User: What is the target, and where does the antibody Fv meet it? These are the starting sequences.

Target: MRITVEVRNGGVTESGLSLVDRDGNRYHWITRRYSSPLFYLLDNEWLKVRLTVLEDGWGIKFARNVRVVK

Starting Fv: VH: EVQLLESGGGLVQPGGSLRLSCAASGFTFEDHLMSWVRQAPGKGLEWVSTIVAGIDRSYDAESVKGRFTISRDNSKNTLYLQMNSLRAEDTAVYYCAKRANDDDDDDDDDYDEPWGQGTLVTVSS VL: QSALTQPRSVSGSPGQSVTISCTGTRSDVVRFSPFSWYQQHPGKAPKVIIYDVSKRPSGVPDRFSGSKSGNTASLTISGLQAEDEADYYCSAELPRDRLFGGGTKVTVL

This is the structural model for those sequences.
Amino acid sequence: MRITVEVRNGGVTESGLSLVDRDGNRYHWITRRYSSPLFYLLDNEWLKVRLTVLEDGWGIKFARNVRVVK
Amino acid sequence: EVQLLESGGGLVQPGGSLRLSCAASGFTFEDHLMSWVRQAPGKGLEWVSTIVAGIDRSYDAESVKGRFTISRDNSKNTLYLQMNSLRAEDTAVYYCAKRANDDDDDDDDDYDEPWGQGTLVTVSS
Amino acid sequence: QSALTQPRSVSGSPGQSVTISCTGTRSDVVRFSPFSWYQQHPGKAPKVIIYDVSKRPSGVPDRFSGSKSGNTASLTISGLQAEDEADYYCSAELPRDRLFGGGTKVTVL
Repeated sequence: MRITVEVRNGGVTESGLSLVDRDGNRYHWITRRYSSPLFYLLDNEWLKVRLTVLEDGWGIKFARNVRVVK
Repeated sequence: EVQLLESGGGLVQPGGSLRLSCAASGFTFEDHLMSWVRQAPGKGLEWVSTIVAGIDRSYDAESVKGRFTISRDNSKNTLYLQMNSLRAEDTAVYYCAKRANDDDDDDDDDYDEPWGQGTLVTVSS
Repeated sequence: QSALTQPRSVSGSPGQSVTISCTGTRSDVVRFSPFSWYQQHPGKAPKVIIYDVSKRPSGVPDRFSGSKSGNTASLTISGLQAEDEADYYCSAELPRDRLFGGGTKVTVL
């Protein structure tokens, strides 16, 4: 499912970056590209993104094809 | 074809200042994170500074923090490095580098991180 | 002082294999960083030949391979050719930092 949502930096992980929306939903973005502006958000900074939500069999949400909305 | 052309290097005395420029073409400049990397004569590569795309944010190596300022002008497709309080250890070839596209983790495969040919900065009495 | 340690030089004869190690000592490098390798011929700008530990950009021959075990990344050049004589740098990217090893000179005998 592709959604548009505001996210903050939820912390760098071993496989990429955690993104957190304003409702507290956490999306695990698997990425090796530290050039995304999302890695550099400070506390209280939010960016609007369009992303594809994938969910595993345990209810863990992942983000794919993450794009900052201009 | 991506091109990066550095300029502004030269000879300067310790404590002096220089401003380096990097003219970019062949890609959408404003969408890319850009970096400066330097190489002292006969030595290895050292990261200097990085400026992010899309937000007002940059990061400097500890060795240059407070002395160097990276900036960009997206309307001119140009990256800058303002170097102040120069020291002998800042003597190096300074490379401009485009970082790989960050918005497109599904599209693929080709990692594209070109570097310019560099501009020499010499800090000497 | 580099946070990534490489040997100063390695050598091999044409057709042999050489391996360059790159060892990180910082915990954030060990846990989070993708490793890259750059080739630099004299008087030229560096060129990326391996990224994300083991991936090759288009146009890089498959005789270049990368791997990682623990805190050590490795570049292997198999089927060594004269044009492989160059300096090689490992690199680790962090969100707010970028590290390079001290470089390794590869000599083809």

Advisor: The target is a membrane-bound protein from Caudoviricetes, the tailed phages, or possibly one domain of it. The site includes the target's R32–S36 loop, helical P37, F39 and Y40, nearby leucines, and the N65–K70 stretch. All structures and binding effects here are predicted rather than measured. Binder residues carry a VH or VL label, and numbering is sequential along each chain. Each variant is built on and compared with the reference, the best design so far.

User: What happens with VH R57V and VH D102Y?

Advisor: Predicted binding is reduced. In the reference, VH R57 in CDR-H2 lies against target L42 and forms a salt bridge with E45, while VH D102 in CDR-H3 meets target S35 and S36. The variant has no reliable pose. Valine cannot keep the salt bridge and tyrosine may crowd the serines, so either could be responsible.

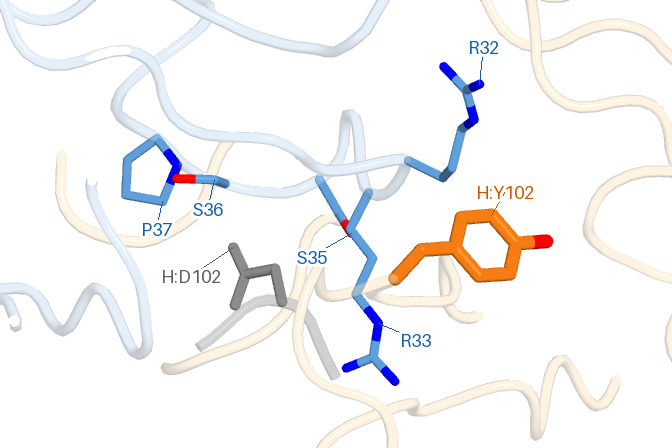
VH D102Y overlaid on the earlier pose near target S35 and S36, with the old side chain gray, the new one orange and target residues blue. These views use one predicted model apiece and draw its polar contacts as dashes; the description keeps to bonds found in a majority of the models.

User: And VH L33Y with VL L94F?

Advisor: The calculation disfavors this pair. VH L33 in CDR-H1 rests against target S35 and Y40, and VL L94 in CDR-L3 only grazes target Y34. One or both larger side chains may fit poorly, but the variant's placement is too uncertain to tell.

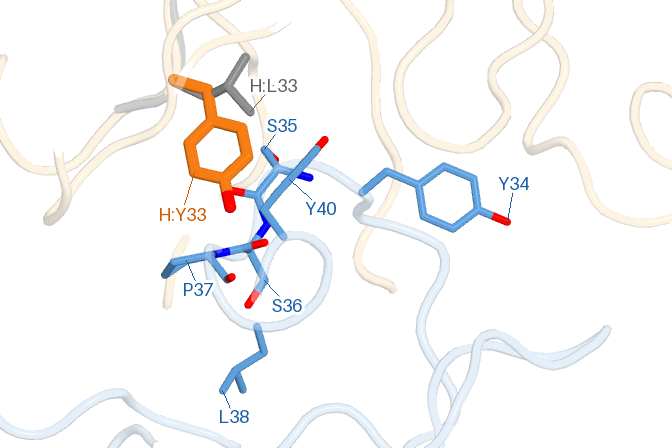
VH L33Y overlaid on the earlier pose near target S35 and Y40.

User: How about VH R57G with VH R99K?

Advisor: It is computed to be unfavorable, with no dependable pose. VH R99 in CDR-H3 has no stable target contact here, and lysine preserves its charge. Suspicion therefore falls on the glycine, which removes the side chain reaching target L42 and E45.

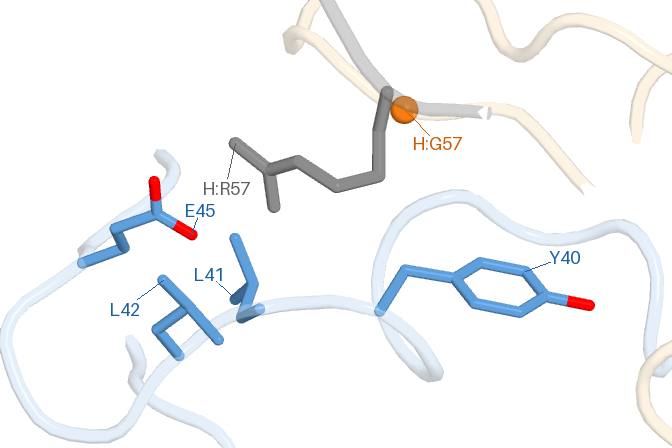
VH R57G beside target L42 and E45.

User: What do VH I55S and VH D107E do?

Advisor: They lower predicted binding. VH I55 in CDR-H2 sits in a hydrophobic patch of target P37, Y40, L41 and L47, whereas VH D107 in CDR-H3 has no consistent partner. The new contacts are unresolved, but a small polar serine probably covers that patch poorly.

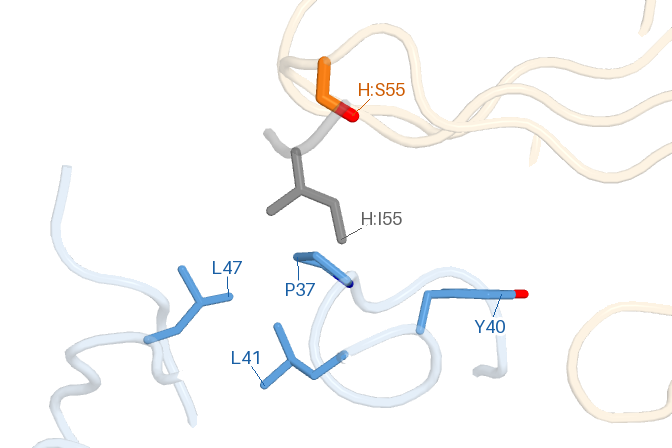
VH I55S overlaid on the earlier pose among target P37, Y40, L41 and L47.

User: And VH N101D with VL P95A?

Advisor: This variant is inferior by the score and cannot be placed reliably. VH N101 in CDR-H3 merely brushes target R33. VL P95 in CDR-L3 contacts target Y34 and F39 and makes a backbone hydrogen bond to Y40. Alanine may loosen a loop that proline holds in shape, though its effect is not isolated.

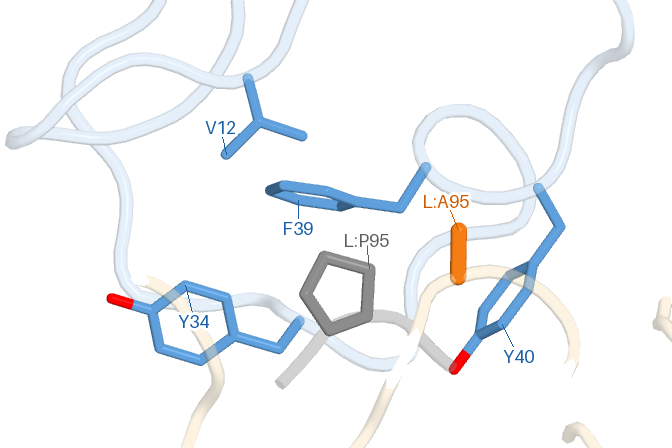
VL P95A near target Y34, F39 and Y40.

User: What about VH R99F and VL P34I?

Advisor: Predicted binding is essentially unchanged, so neither is kept. Neither side chain at VH 99 engages the target steadily. In CDR-L1, VL I34 meets target R32 and Y34 as proline does, suggesting that another nonpolar residue can serve there.

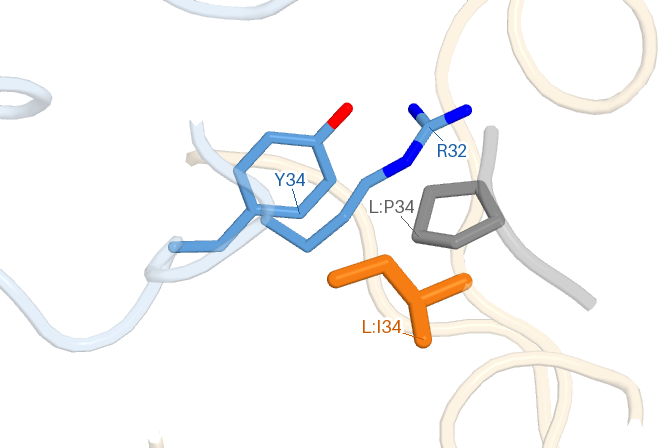
VL P34I beside target R32 and Y34.

User: How do VH A100F and VH N101G fare?

Advisor: The calculation has no clear preference. In CDR-H3, VH A100's backbone hydrogen bond to target S35 disappears, and phenylalanine finds no lasting partner. VH G101 skims target R33 and S35, remaining peripheral like the asparagine. The added ring apparently contributes little.

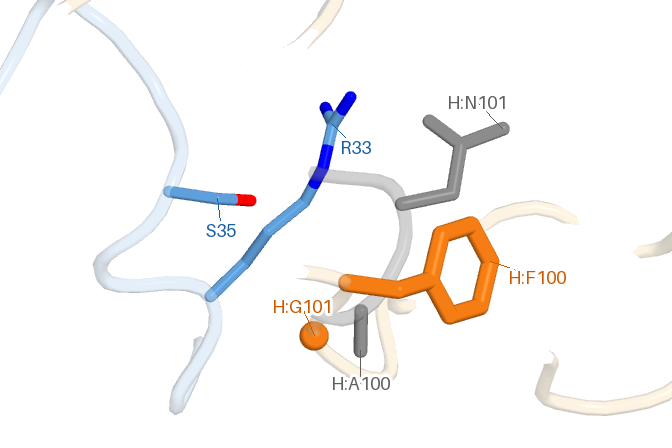
VH A100F and VH N101G near target R33 and S35.

User: And VH I55N with VH D105S?

Advisor: They are disfavored by the calculation, and the pose is uncertain. Asparagine puts a polar amide where isoleucine covers the hydrophobic patch, a plausible penalty. VH D105 in CDR-H3 hydrogen-bonds to the backbone of target N65, so its replacement may also matter.

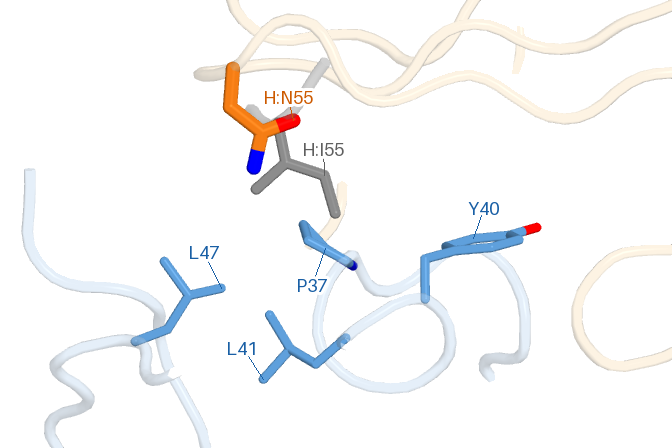
VH I55N among target P37, Y40, L41 and L47.

User: What follows from VH D103Y and VH D104N?

Advisor: Predicted binding is improved, and this variant becomes the reference. The two CDR-H3 aspartates only graze target N65, V66 and R67. Now VH Y103 lies against target P37 and V68, and VH N104 makes a backbone hydrogen bond to target R67. Elsewhere, VH D102 gains a salt bridge with target R33, while VL P95 loses contact with target F39. An aromatic ring plausibly suits the nonpolar surface better than a carboxylate, but the gain belongs to the pair.

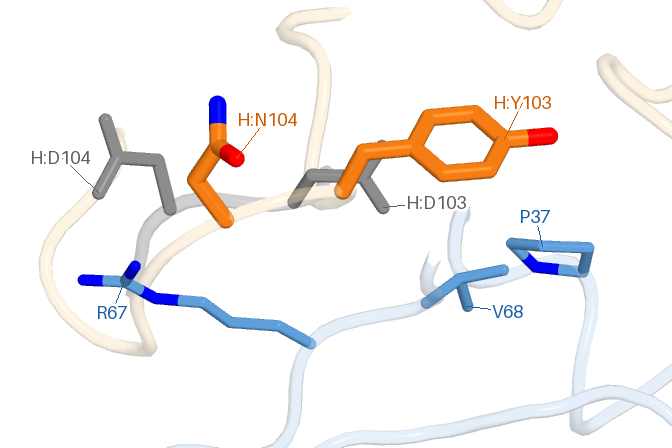
VH D103Y and VH D104N near target P37, R67 and V68, with the old binder overlaid on the new pose.

User: What about VH L33F alone?

Advisor: It is favored by the calculation and joins the reference. Phenylalanine keeps leucine's contacts with target S35 and Y40 and adds S36 and P37, so broader packing is the likely reason. Tyrosine's hydroxyl might fit less well here, but the VH L33Y variant also carries VL L94F and has a different CDR-H3, which prevents a clean comparison.

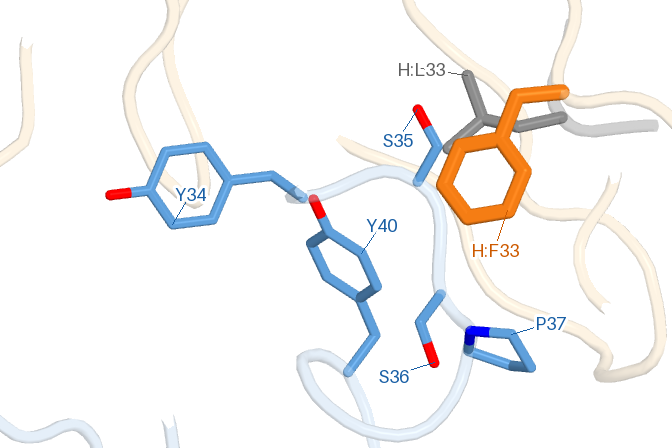
VH L33F beside target S35, S36, P37 and Y40.

User: And VL D52E?

Advisor: It is computed to be about neutral and is not adopted. In this reference, VL D52 in CDR-L2 hardly reaches target R32. The longer glutamate rests against it and forms a salt bridge with target R33. These added contacts do not explain the flat outcome.

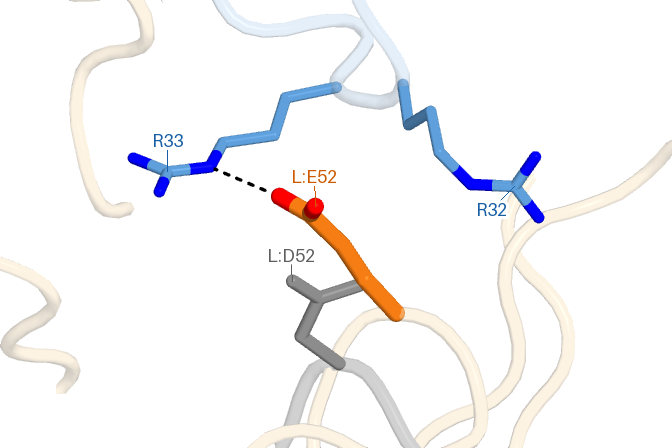
VL D52E beside target R32 and R33.

User: How does VH D107F with VL F32Y compare?

Advisor: It is roughly level by the score, so the reference stands. VH 107 trades a backbone hydrogen bond to target R33 for packing against R64. VL 32 in CDR-L1 loses its contacts with target V12 and Y34, while VH D102 picks up target W29 and S35. Gains and losses may cancel.

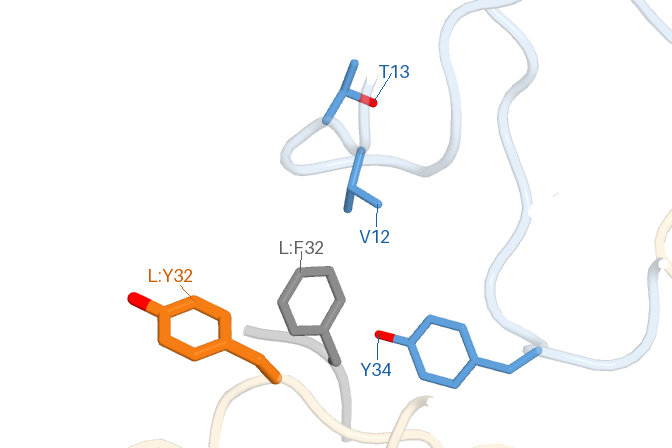
VL F32Y near target V12, T13 and Y34.

User: What does VH D106F do?

Advisor: It leaves predicted binding about the same and is not carried forward. This CDR-H3 aspartate hydrogen-bonds to target W29 and the N65 backbone, and also lies against N65. Phenylalanine contacts target R64 instead, apparently an even exchange of polar bonds for packing.

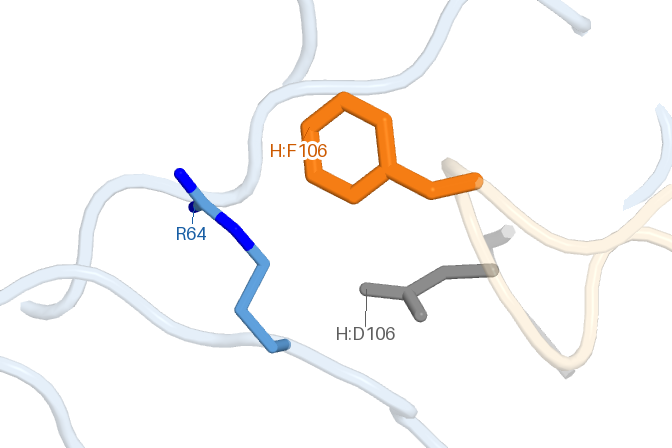
VH D106F near target R64, with the old binder overlaid on the new pose.

User: And VH I55A with VH R99S?

Advisor: Predicted binding is sharply reduced, and no trustworthy pose emerges. VH I55 covers target P37, Y40 and L47, and in this reference VH R99 touches and hydrogen-bonds to target S35. Shortening both side chains probably sacrifices contact in two places.

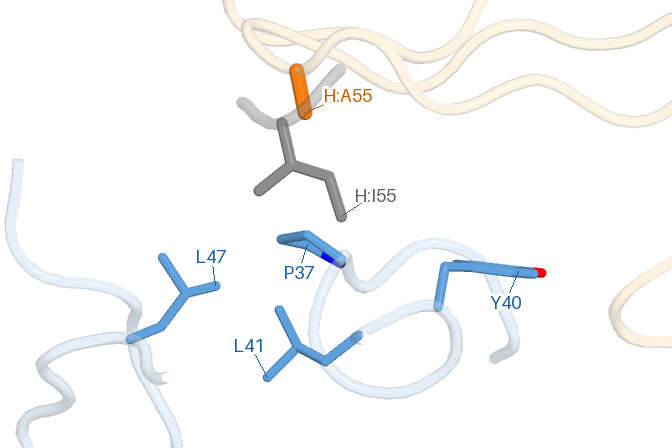
VH I55A overlaid on the earlier pose among target P37, Y40 and L47.

User: What about VH I55R with VL P95I?

Advisor: The calculation strongly disfavors them, leaving the new contacts undefined. Arginine brings a charge to the hydrophobic patch that VH I55 covers. Replacing VL P95 may disturb its packing against target Y34 and its backbone hydrogen bond to Y40. Either could account for the drop.

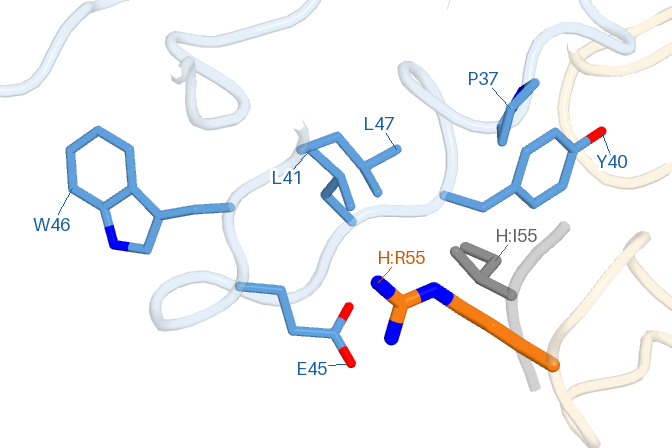
VH I55R near target P37, Y40, E45 and L47.

User: How does VL L94W fare?

Advisor: It is computed to be unfavorable. Tryptophan presses against target Y34, which leucine only brushes, and VL P95 gains packing with target Y40. The contacts do not explain the loss, although the VL L94F variant is also consistent with an aromatic ring being costly here.

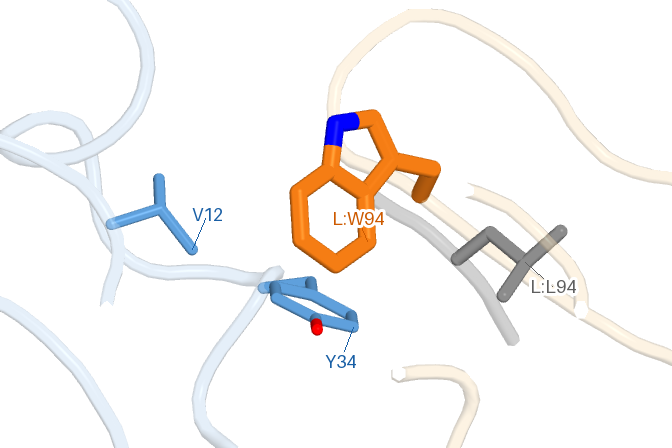
VL L94W beside target V12 and Y34.

User: And VH A100S with VH N104D?

Advisor: This variant is far superior by the score and becomes the reference. Neither alanine nor serine at VH 100 has a stable target contact here. VH D104 keeps the backbone hydrogen bond to target R67, adding packing against V68 and K70 and a salt bridge with K70. VH D106 also gains contact with target R67, and VL P95 regains target F39. The restored aspartate may now pair with the lysine because VH Y103 repositions the loop, though serine's contribution cannot be separated.

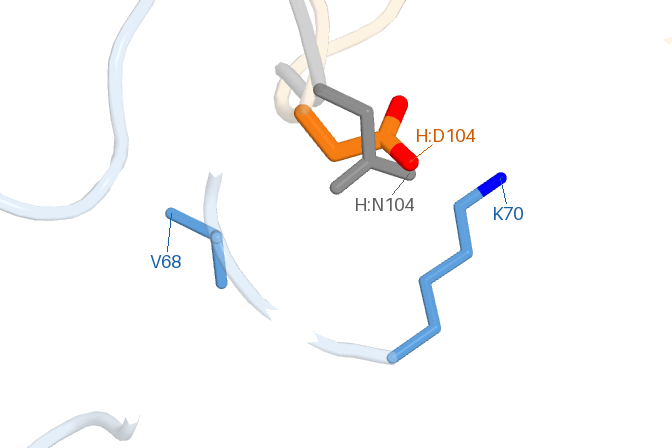
VH N104D beside target V68 and K70.

User: Which design is best overall?

Advisor: It carries VH L33F, A100S and D103Y, with VH 104 back to its original aspartate. Its predicted binding is greatly improved over the start, and its interface is modelled with confidence.

Its sequence: VH: EVQLLESGGGLVQPGGSLRLSCAASGFTFEDHFMSWVRQAPGKGLEWVSTIVAGIDRSYDAESVKGRFTISRDNSKNTLYLQMNSLRAEDTAVYYCAKRSNDYDDDDDDDYDEPWGQGTLVTVSS VL: QSALTQPRSVSGSPGQSVTISCTGTRSDVVRFSPFSWYQQHPGKAPKVIIYDVSKRPSGVPDRFSGSKSGNTASLTISGLQAEDEADYYCSAELPRDRLFGGGTKVTVL

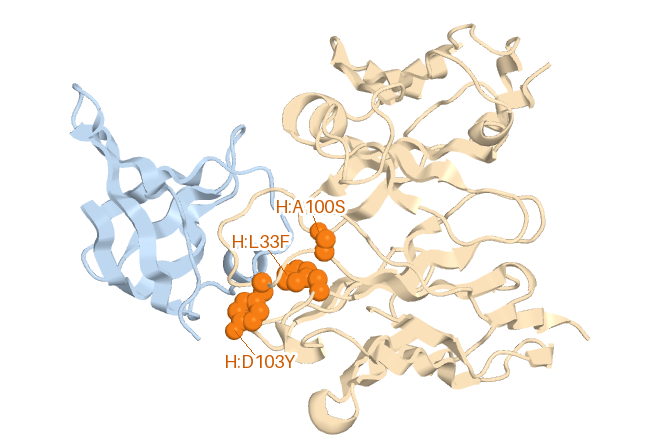
The whole final complex, with the target pale blue, the binder pale orange and side chains differing from the start as orange spheres.

User: So what does this target want from a binder?

Advisor: The predictions favor hydrophobic and aromatic cover around target P37 and Y40, supplied by VH F33, V52, I55, Y59 and Y103, with VL P95 against target Y34 and F39. Only VH F33's benefit is isolated by a single substitution. Around this core they favor complementary charges: VH D31 and D104 for target K70, VH R57 for target E45, VL R31 for target E14, and VL D52 for target R32.

They disfavor tryptophan at VL 94. Judging from paired substitutions, they also disfavor small, polar or charged residues at VH 55 and replacement of VH R57 or VL P95. Variants with phenylalanine at VH 99, 100, 106 or 107 show no clear gain, so added rings appear most useful where they reach the nonpolar surface around target P37.